# Side-chain edits in a minibinder against a DUF2513 protein

The target was a DUF2513 domain-containing protein from Bacillaceae.

Target sequence: MKLNHDLIRDLLLAIEEISNGHANFYIETIAQEHLPQYDFEEVEYHNMQLAQAGLIKVANKNSHYVLDLTWDGHQYIASIREQSIWNKTKTVVQPFGVVTLDVIKDVATKFIAKSIGIE

Starting binder sequence: MSLAEAQRAEEENRRRFRALTAEMNAEHRVMADDDEEGQRRLDRKHREARRYVYTIQRLARLIEALQQ

Predicted starting complex, target first:
Amino acid sequence: MKLNHDLIRDLLLAIEEISNGHANFYIETIAQEHLPQYDFEEVEYHNMQLAQAGLIKVANKNSHYVLDLTWDGHQYIASIREQSIWNKTKTVVQPFGVVTLDVIKDVATKFIAKSIGIE
Amino acid sequence: MSLAEAQRAEEENRRRFRALTAEMNAEHRVMADDDEEGQRRLDRKHREARRYVYTIQRLARLIEALQQ
């Protein structure tokens, strides 16, 4: 299954919103309540990939039990949280197909720098 | 299945799903790491929760088709 960067952004934003240090959620709940536009199999796949990549923290013996974003997860979502930045980033990378998260972060960071005047 | 029947079934499945996942979260919060019976019980509930998700998705697709 190819990476869906819109899903990745939506999933990380959902985890950021619901995480408060007290409540943890199964990926089934996150998918049903926050990501109903995606098939569950696709959400489940991306949750596993993001956990392996170190962007999501999951329970030791249960990758379906989502604990929080990691530090790296927070840094990635910070670069693409703003819808205008995300739209501009997608426009730049779209001609190249499915690019890496590092490429997306680098492109988004340049739009943020330009937006705040430091280029 | 009519549109009204599909909508009622989706709502009921969502209600049961939320109840089940609330049970799973409460049980996981208090479960000891070495509680093998507790883990097997959560695994069964997790498999049931997955079935609700797929049923809800099928009902949502059916509702869309019936509204066209």

Nothing was measured in the laboratory; every structure and outcome was a computational prediction.

## N25D

Given N25D, the binder was predicted to bind the target worse than its parent, the starting design. N25, in the binder's first helix, had rested against target Y26. Aspartate kept roughly the same shape but added a negative charge, which may have been unwelcome beside the ring in this setting. The variant could not be placed reliably on the target, and the edit was dropped.

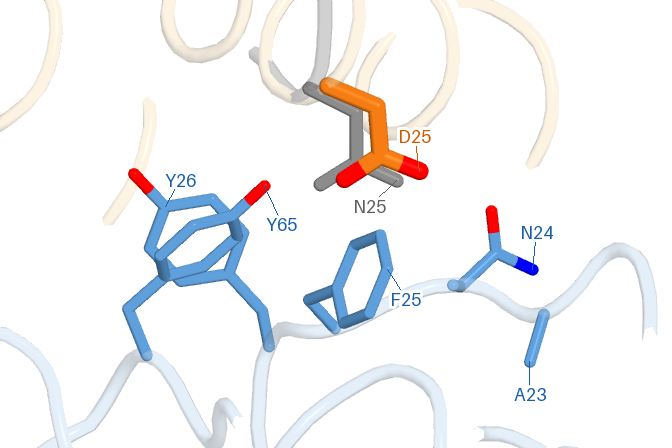
N25D near target Y26 and Y65, with the old side chain in gray, the new one in orange and target residues in blue. Here and below, any dashes link polar atoms that lie close in one sampled model; only those that persist from model to model count as bonds in the text.

## Q39H

The Q39H variant seemed, in the prediction, to bind about as strongly as the parent. Q39, in the binder's second helix, had made no consistent contact, whereas histidine lay against target K61. The added contact brought no evident benefit, and the parent was retained.

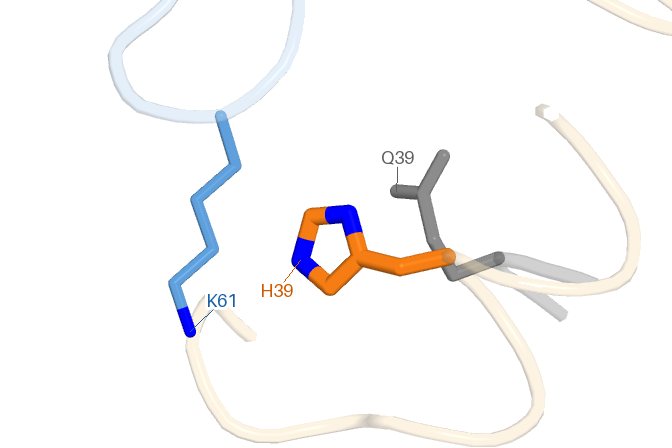
Q39H beside target K61.

## R14E/V53K/Y54N/R61W

With R14E/V53K/Y54N/R61W, the modelled binder appeared to bind less tightly. In the parent, binder V53 had packed against target E28, Q32 and F40, and binder Y54 against the same F40. Binder R61 had formed a salt bridge with target D39, while binder R14 only grazed target Q32. Stripping nonpolar surface from around F40 and removing the ion pair were both plausible costs, but the variant had no dependable pose and the effects could not be separated.

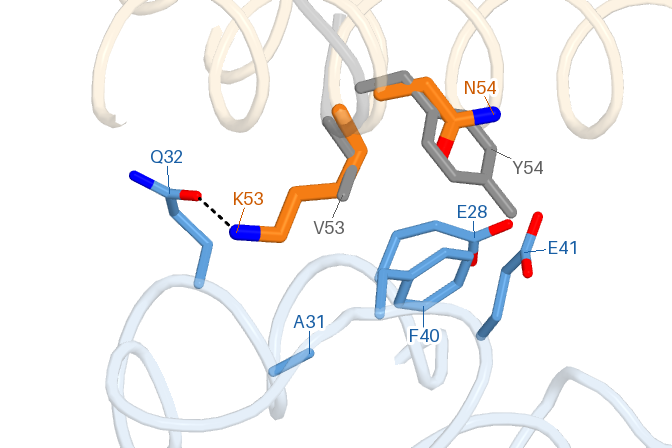
V53K and Y54N with target E28, Q32, F40 and E41.

## R14N/H46R/I56S/Q57L

Introducing R14N/H46R/I56S/Q57L brought a decline in predicted binding. Binder H46, in the second helix, had hydrogen-bonded to target E28 and H64, and binder Q57 to the backbone of target Y38. Binder R14 and I56 had only brushed target Q32. A leucine side chain cannot form hydrogen bonds, and arginine may have been too long to stand in for histidine, although the modelled complex was too uncertain to confirm either explanation.

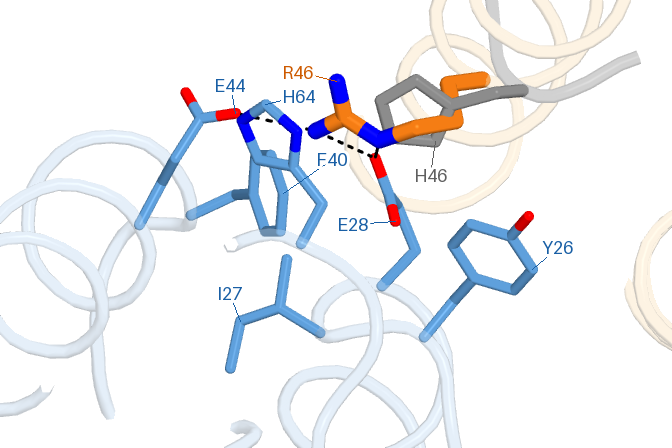
H46R among target Y26, E28, E44 and H64.

## E10V/R14K/D35S/R40A

A binder given E10V/R14K/D35S/R40A was expected to bind worse than the parent. Binder E10 in the first helix, D35 in the loop and R40 in the second helix had no persistent target partners, and R14 had only its glancing contact with target Q32. No reliable binding mode emerged, and the old contacts did not explain the decline.

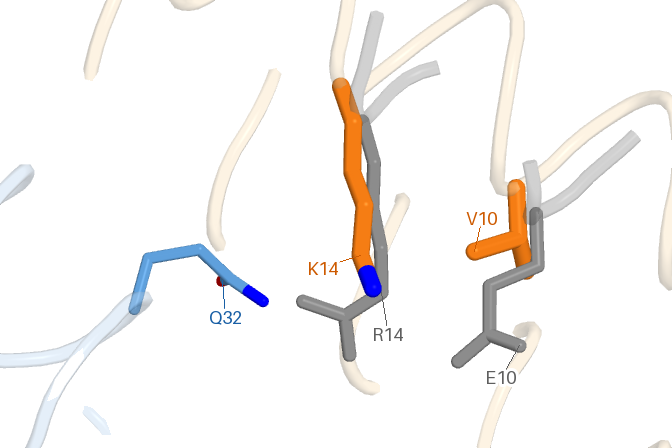
R14K and E10V with target Q32.

## H28Y/H46N/Y54R/Q57W

The H28Y/H46N/Y54R/Q57W variant seemed, by computation, to bind far less strongly than the parent. All four binder residues had engaged the target: H28, in the first helix, lay against Y65, H46 bonded to E28 and H64, Y54 met F40, and Q57 bonded to the Y38 backbone. Disturbing so many attachment points at once may have been why no convincing pose remained, but no single edit could be blamed.

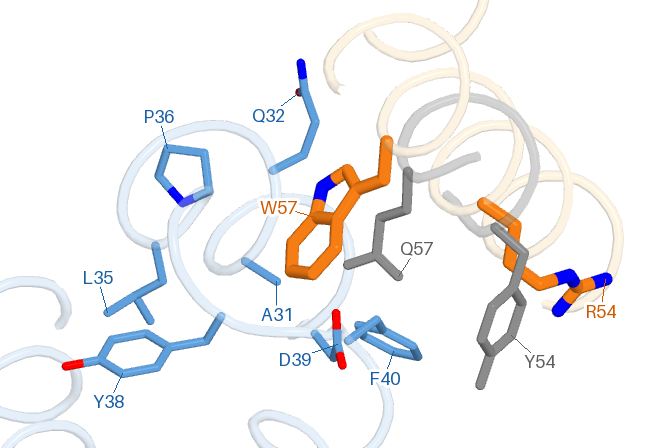
Q57W and Y54R near target Q32, P36, Y38 and F40.

## M24H/H28L/Y54H/Q57A

With M24H/H28L/Y54H/Q57A, the binder appeared in the prediction to bind far less tightly. Binder M24, H28 and Y54 had leaned on the target aromatics Y26, Y65 and F40, respectively. The edits reshaped all three side chains, and alanine removed the amide that had reached the backbone of target Y38. These losses may have added up, though the variant's placement was uncertain. The starting design remained the parent.

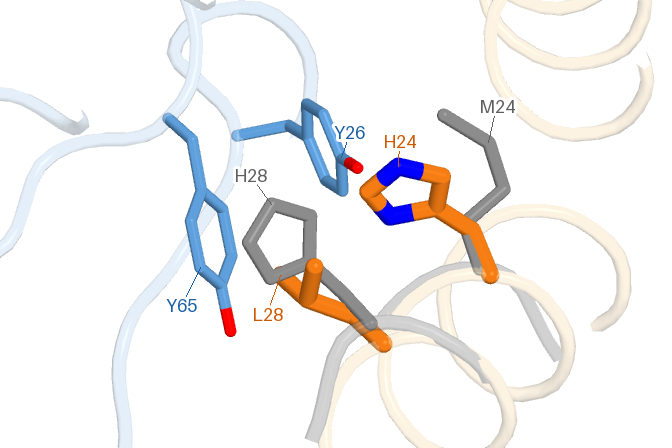
H28L and M24H beside target Y26 and Y65, with the variant superposed on the parent's pose.

## N25D/H28Q/H46S/Q57K

Introducing N25D/H28Q/H46S/Q57K gave an improvement in predicted binding. Where binder N25 had rested on target Y26, D25 packed against target Y65 and hydrogen-bonded to it. Binder Q28 kept the histidine's contact with Y65 and added both packing and hydrogen bonds to target Y26 and N62, a role suited to a flexible amide that can donate and accept.

In the second helix, binder S46 retained a hydrogen bond to target E28 but not the contacts with H64. Binder K57 bonded to the backbone of target P36 as well as Y38, consistent with lysine's ability to donate to several carbonyls. Meanwhile, the packing of binder V53 loosened.

The richer hydrogen bonding probably accounted for the gain, although no edit could be credited individually. N25D had been unfavorable alone, so it either depended on its companions or was outweighed by them. All four edits passed into the new parent.

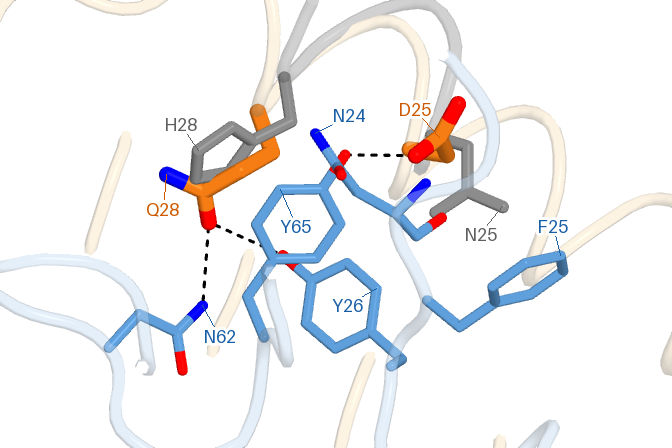
H28Q and N25D with target Y26, N62 and Y65.

## V53I

Given V53I, the binder was predicted to bind better still. In the parent, the valine in the second helix only just reached target E28, Q32 and F40. Isoleucine, one carbon larger and likewise branched near the backbone, packed against all three, presumably filling the gap between the phenyl ring and the aliphatic parts of the two polar side chains. Binder Y54 lost its packing against target F40, apparently an affordable trade. V53I was carried forward.

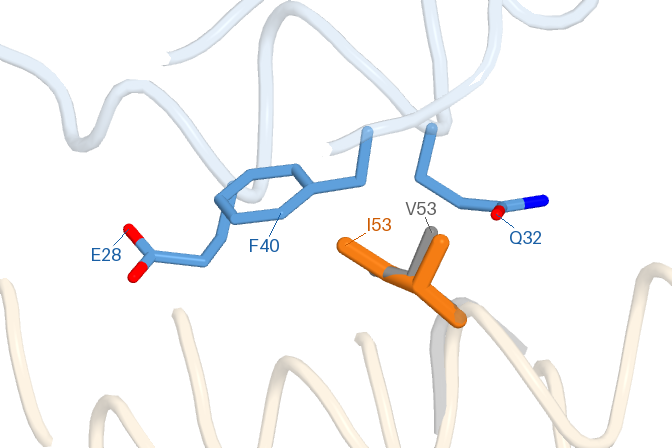
V53I with target E28, Q32 and F40.

## I53K

The I53K variant seemed, as modelled, to bind far less strongly than the parent. The isoleucine's contacts with target E28, Q32 and F40 gave way to a complex with no trustworthy arrangement. Although lysine could in principle have paired with E28, the result suggested that this site called for nonpolar packing and tolerated a partly buried charge poorly. Isoleucine stayed.

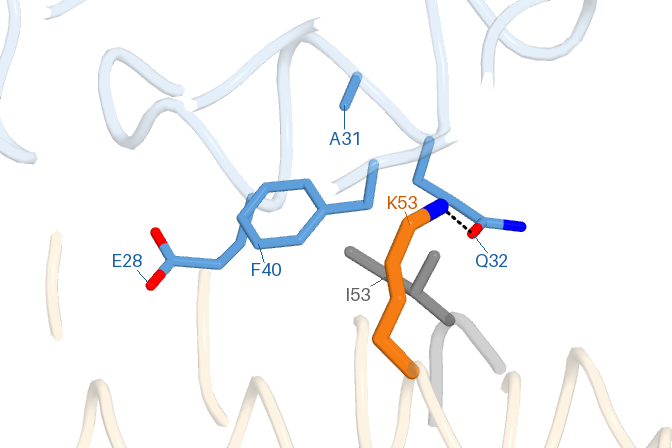
I53K with target E28, A31, Q32 and F40.

## Q39H

With Q39H, now made in a parent carrying five edits, the binder appeared in the prediction to bind more tightly. Binder Q39 had come to lie against target N62, and histidine again contacted target K61. This time D33, in the binder's loop, also gained a hydrogen bond to target N60 and packing against K61. Because the histidine contact had made no evident difference in the starting design, the benefit probably came from drawing in the loop, which the intervening edits may have made possible. Q39H joined the parent.

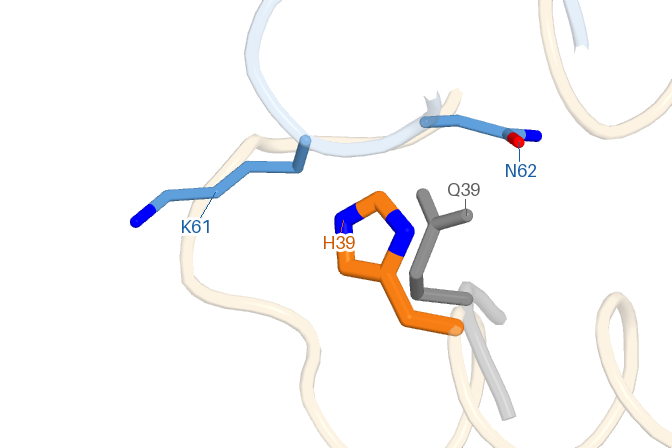
Q39H with target K61 and N62.

## A4E

Introducing A4E produced no appreciable shift in predicted binding. The position lay near the start of the binder's first helix, where neither alanine nor glutamate held a contact with the target. The new charge was presumably too remote to matter, and it was not kept.

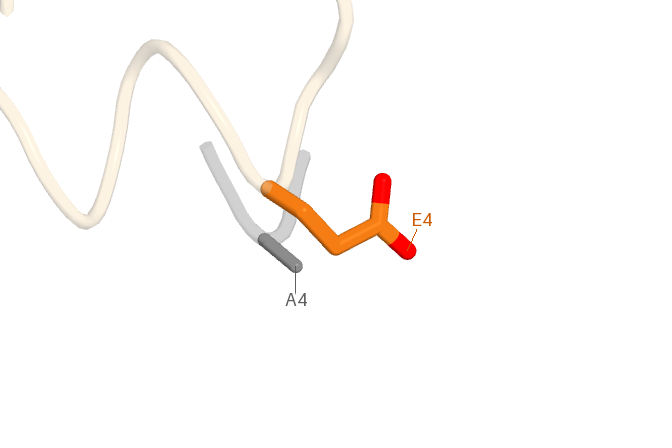
A4E, with no target residue near enough to be drawn.

## A49G

Once given A49G, the binder was expected to bind far worse. Binder A49, in the second helix, had packed against target E28, and glycine made no lasting contact. Only a methyl group was removed, but that group may have provided a close fit against the target. Glycine also tends to destabilize helices, so it could have loosened the segment bearing binder S46 and I53. Alanine was retained.

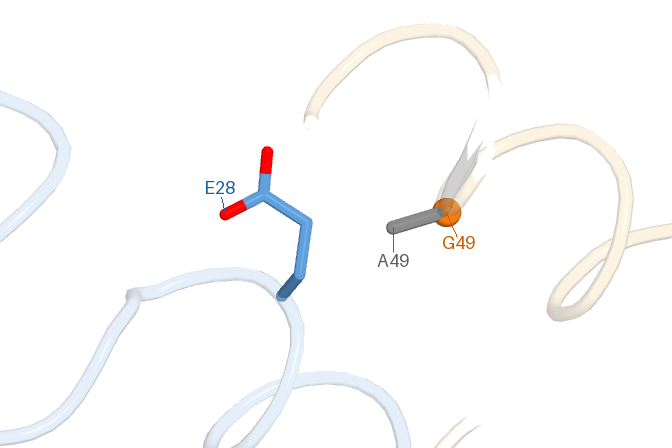
A49G beside target E28.

## K57E

The K57E variant seemed, by prediction, to bind far less strongly than the parent. Binder K57 had hydrogen-bonded to the backbone of target P36 and Y38. A charged glutamate cannot donate to carbonyl oxygens and was probably repelled both by them and by this acidic stretch of the target. The variant had no credible placement, and lysine stayed.

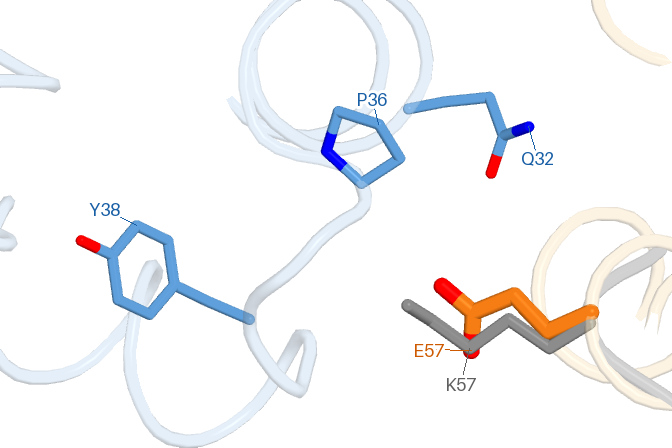
K57E near target Q32, P36 and Y38, with the variant superposed on the parent's pose.

## H39D

With H39D, the modelled binder appeared to bind far less tightly. Binder H39 had lain against target K61, but aspartate formed no stable contact despite its complementary charge. Binder D33 gained a backbone hydrogen bond with K61 while losing its bond to target N60, and binder S46 lost a bond to target H64 that the parent had by then acquired. The histidine ring thus seemed to offer a packing surface that a short carboxylate could not replace, and it was kept.

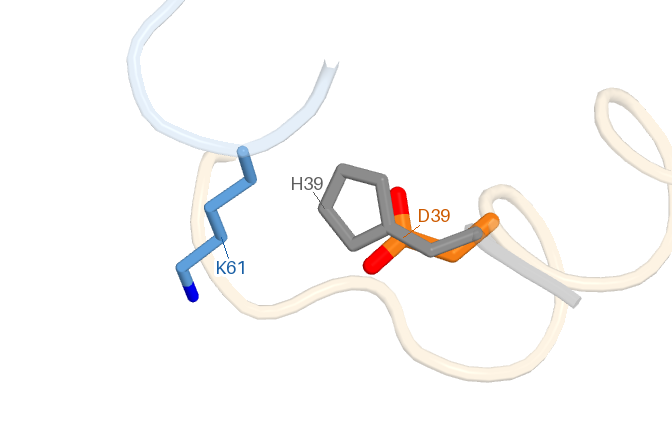
H39D beside target K61.

## R51E

Introducing R51E left computed binding about where it was. Although the position lay in the binder's second helix, close in sequence to several interface residues, neither side chain engaged the target consistently. That probably explained why even a charge reversal was tolerated. The parent was unchanged.

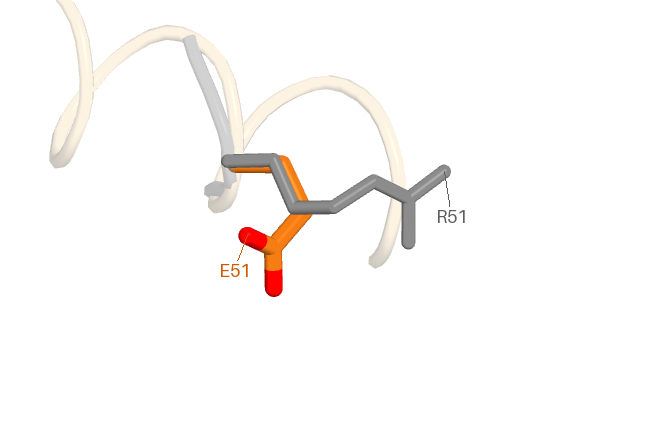
R51E, with no target residue within drawing range.

## M24K

Given M24K, the binder was predicted to bind far worse. Like methionine, the lysine in the first helix packed against target Y26, and it added a salt bridge to target E28. However, binder S46 lost its hydrogen bonds to target E28 and H64, and binder D33 lost its bond to target N60. Lysine may have competed for E28 and unsettled the surrounding network, costing more than the ion pair returned. The edit was discarded.

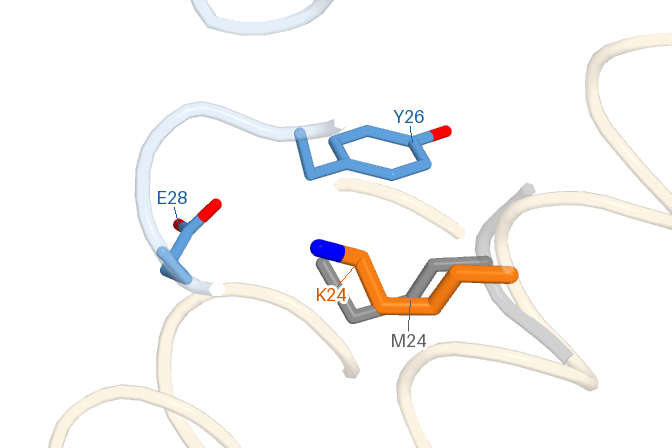
M24K with target Y26 and E28.

## I53M

The I53M variant seemed, in the computed complex, to bind less strongly than the parent. Methionine touched the same target residues as isoleucine, E28, Q32 and F40, and binder R50 gained a salt bridge to E28. Yet binder A49 lost its packing against that glutamate, and binder K57 lost its bond to the backbone of target P36. The longer side chain may have nudged the helix out of position. The penalty was milder than with lysine, as would be expected if nonpolar character mattered most and shape refined the fit.

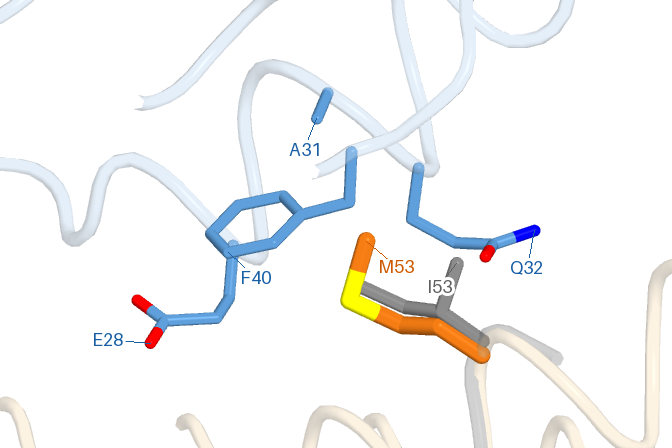
I53M with target E28, A31, Q32 and F40.

## The final design and the target's preferences

The best design carried N25D/H28Q/Q39H/H46S/V53I/Q57K. It had a confidently modelled interface and was predicted to bind far better than the starting design.

Final binder sequence: MSLAEAQRAEEENRRRFRALTAEMDAEQRVMADDDEEGHRRLDRKSREARRYIYTIKRLARLIEALQQ

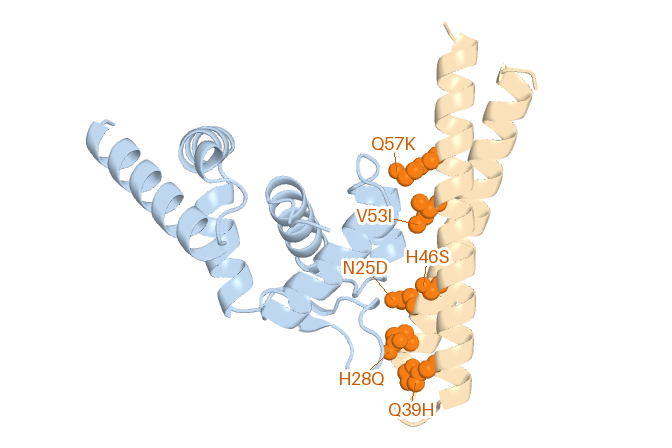
The final complex, with the target in pale blue, the binder in pale orange and side chains that differ from the start as orange spheres.

The predictions favored close nonpolar packing against target E28, Q32 and F40. Isoleucine suited binder position 53 better than valine, methionine or lysine, and alanine suited position 49 far better than glycine. Around them, binder F17 lay against target E28, T29 and Q32, and binder I56 against Q32. Binder R50 packed against target F40 and paired with E44, while binder Y54 hydrogen-bonded to target E41. None of these four supporting residues was varied alone.

Beyond that patch, the predictions favored side chains that engaged the target's loops. In the binder's first helix these were methionine at 24 against target Y26, and aspartate at 25 with glutamine at 28, which between them bonded to target Y26, N62 and Y65. Binder H39 and D33 together held target N60 and K61. A small hydroxyl at binder position 46 linked target E28 and H64, and a lysine donor at 57 reached the backbone of target P36 and Y38. The gains at 25, 28, 46 and 57 were seen only as a set, and histidine at 39 helped only in the edited parent.

The predictions disfavored lysine at binder positions 24 and 53, aspartate at 39, glutamate at 57 and glycine at 49, whereas glutamate at the noncontacting positions 4 and 51 made little difference. Placing an opposite charge beside a charged target residue was a poor guide at 24, 39 and 53, where the favored side chains were those that packed well and preserved the hydrogen bonds around them.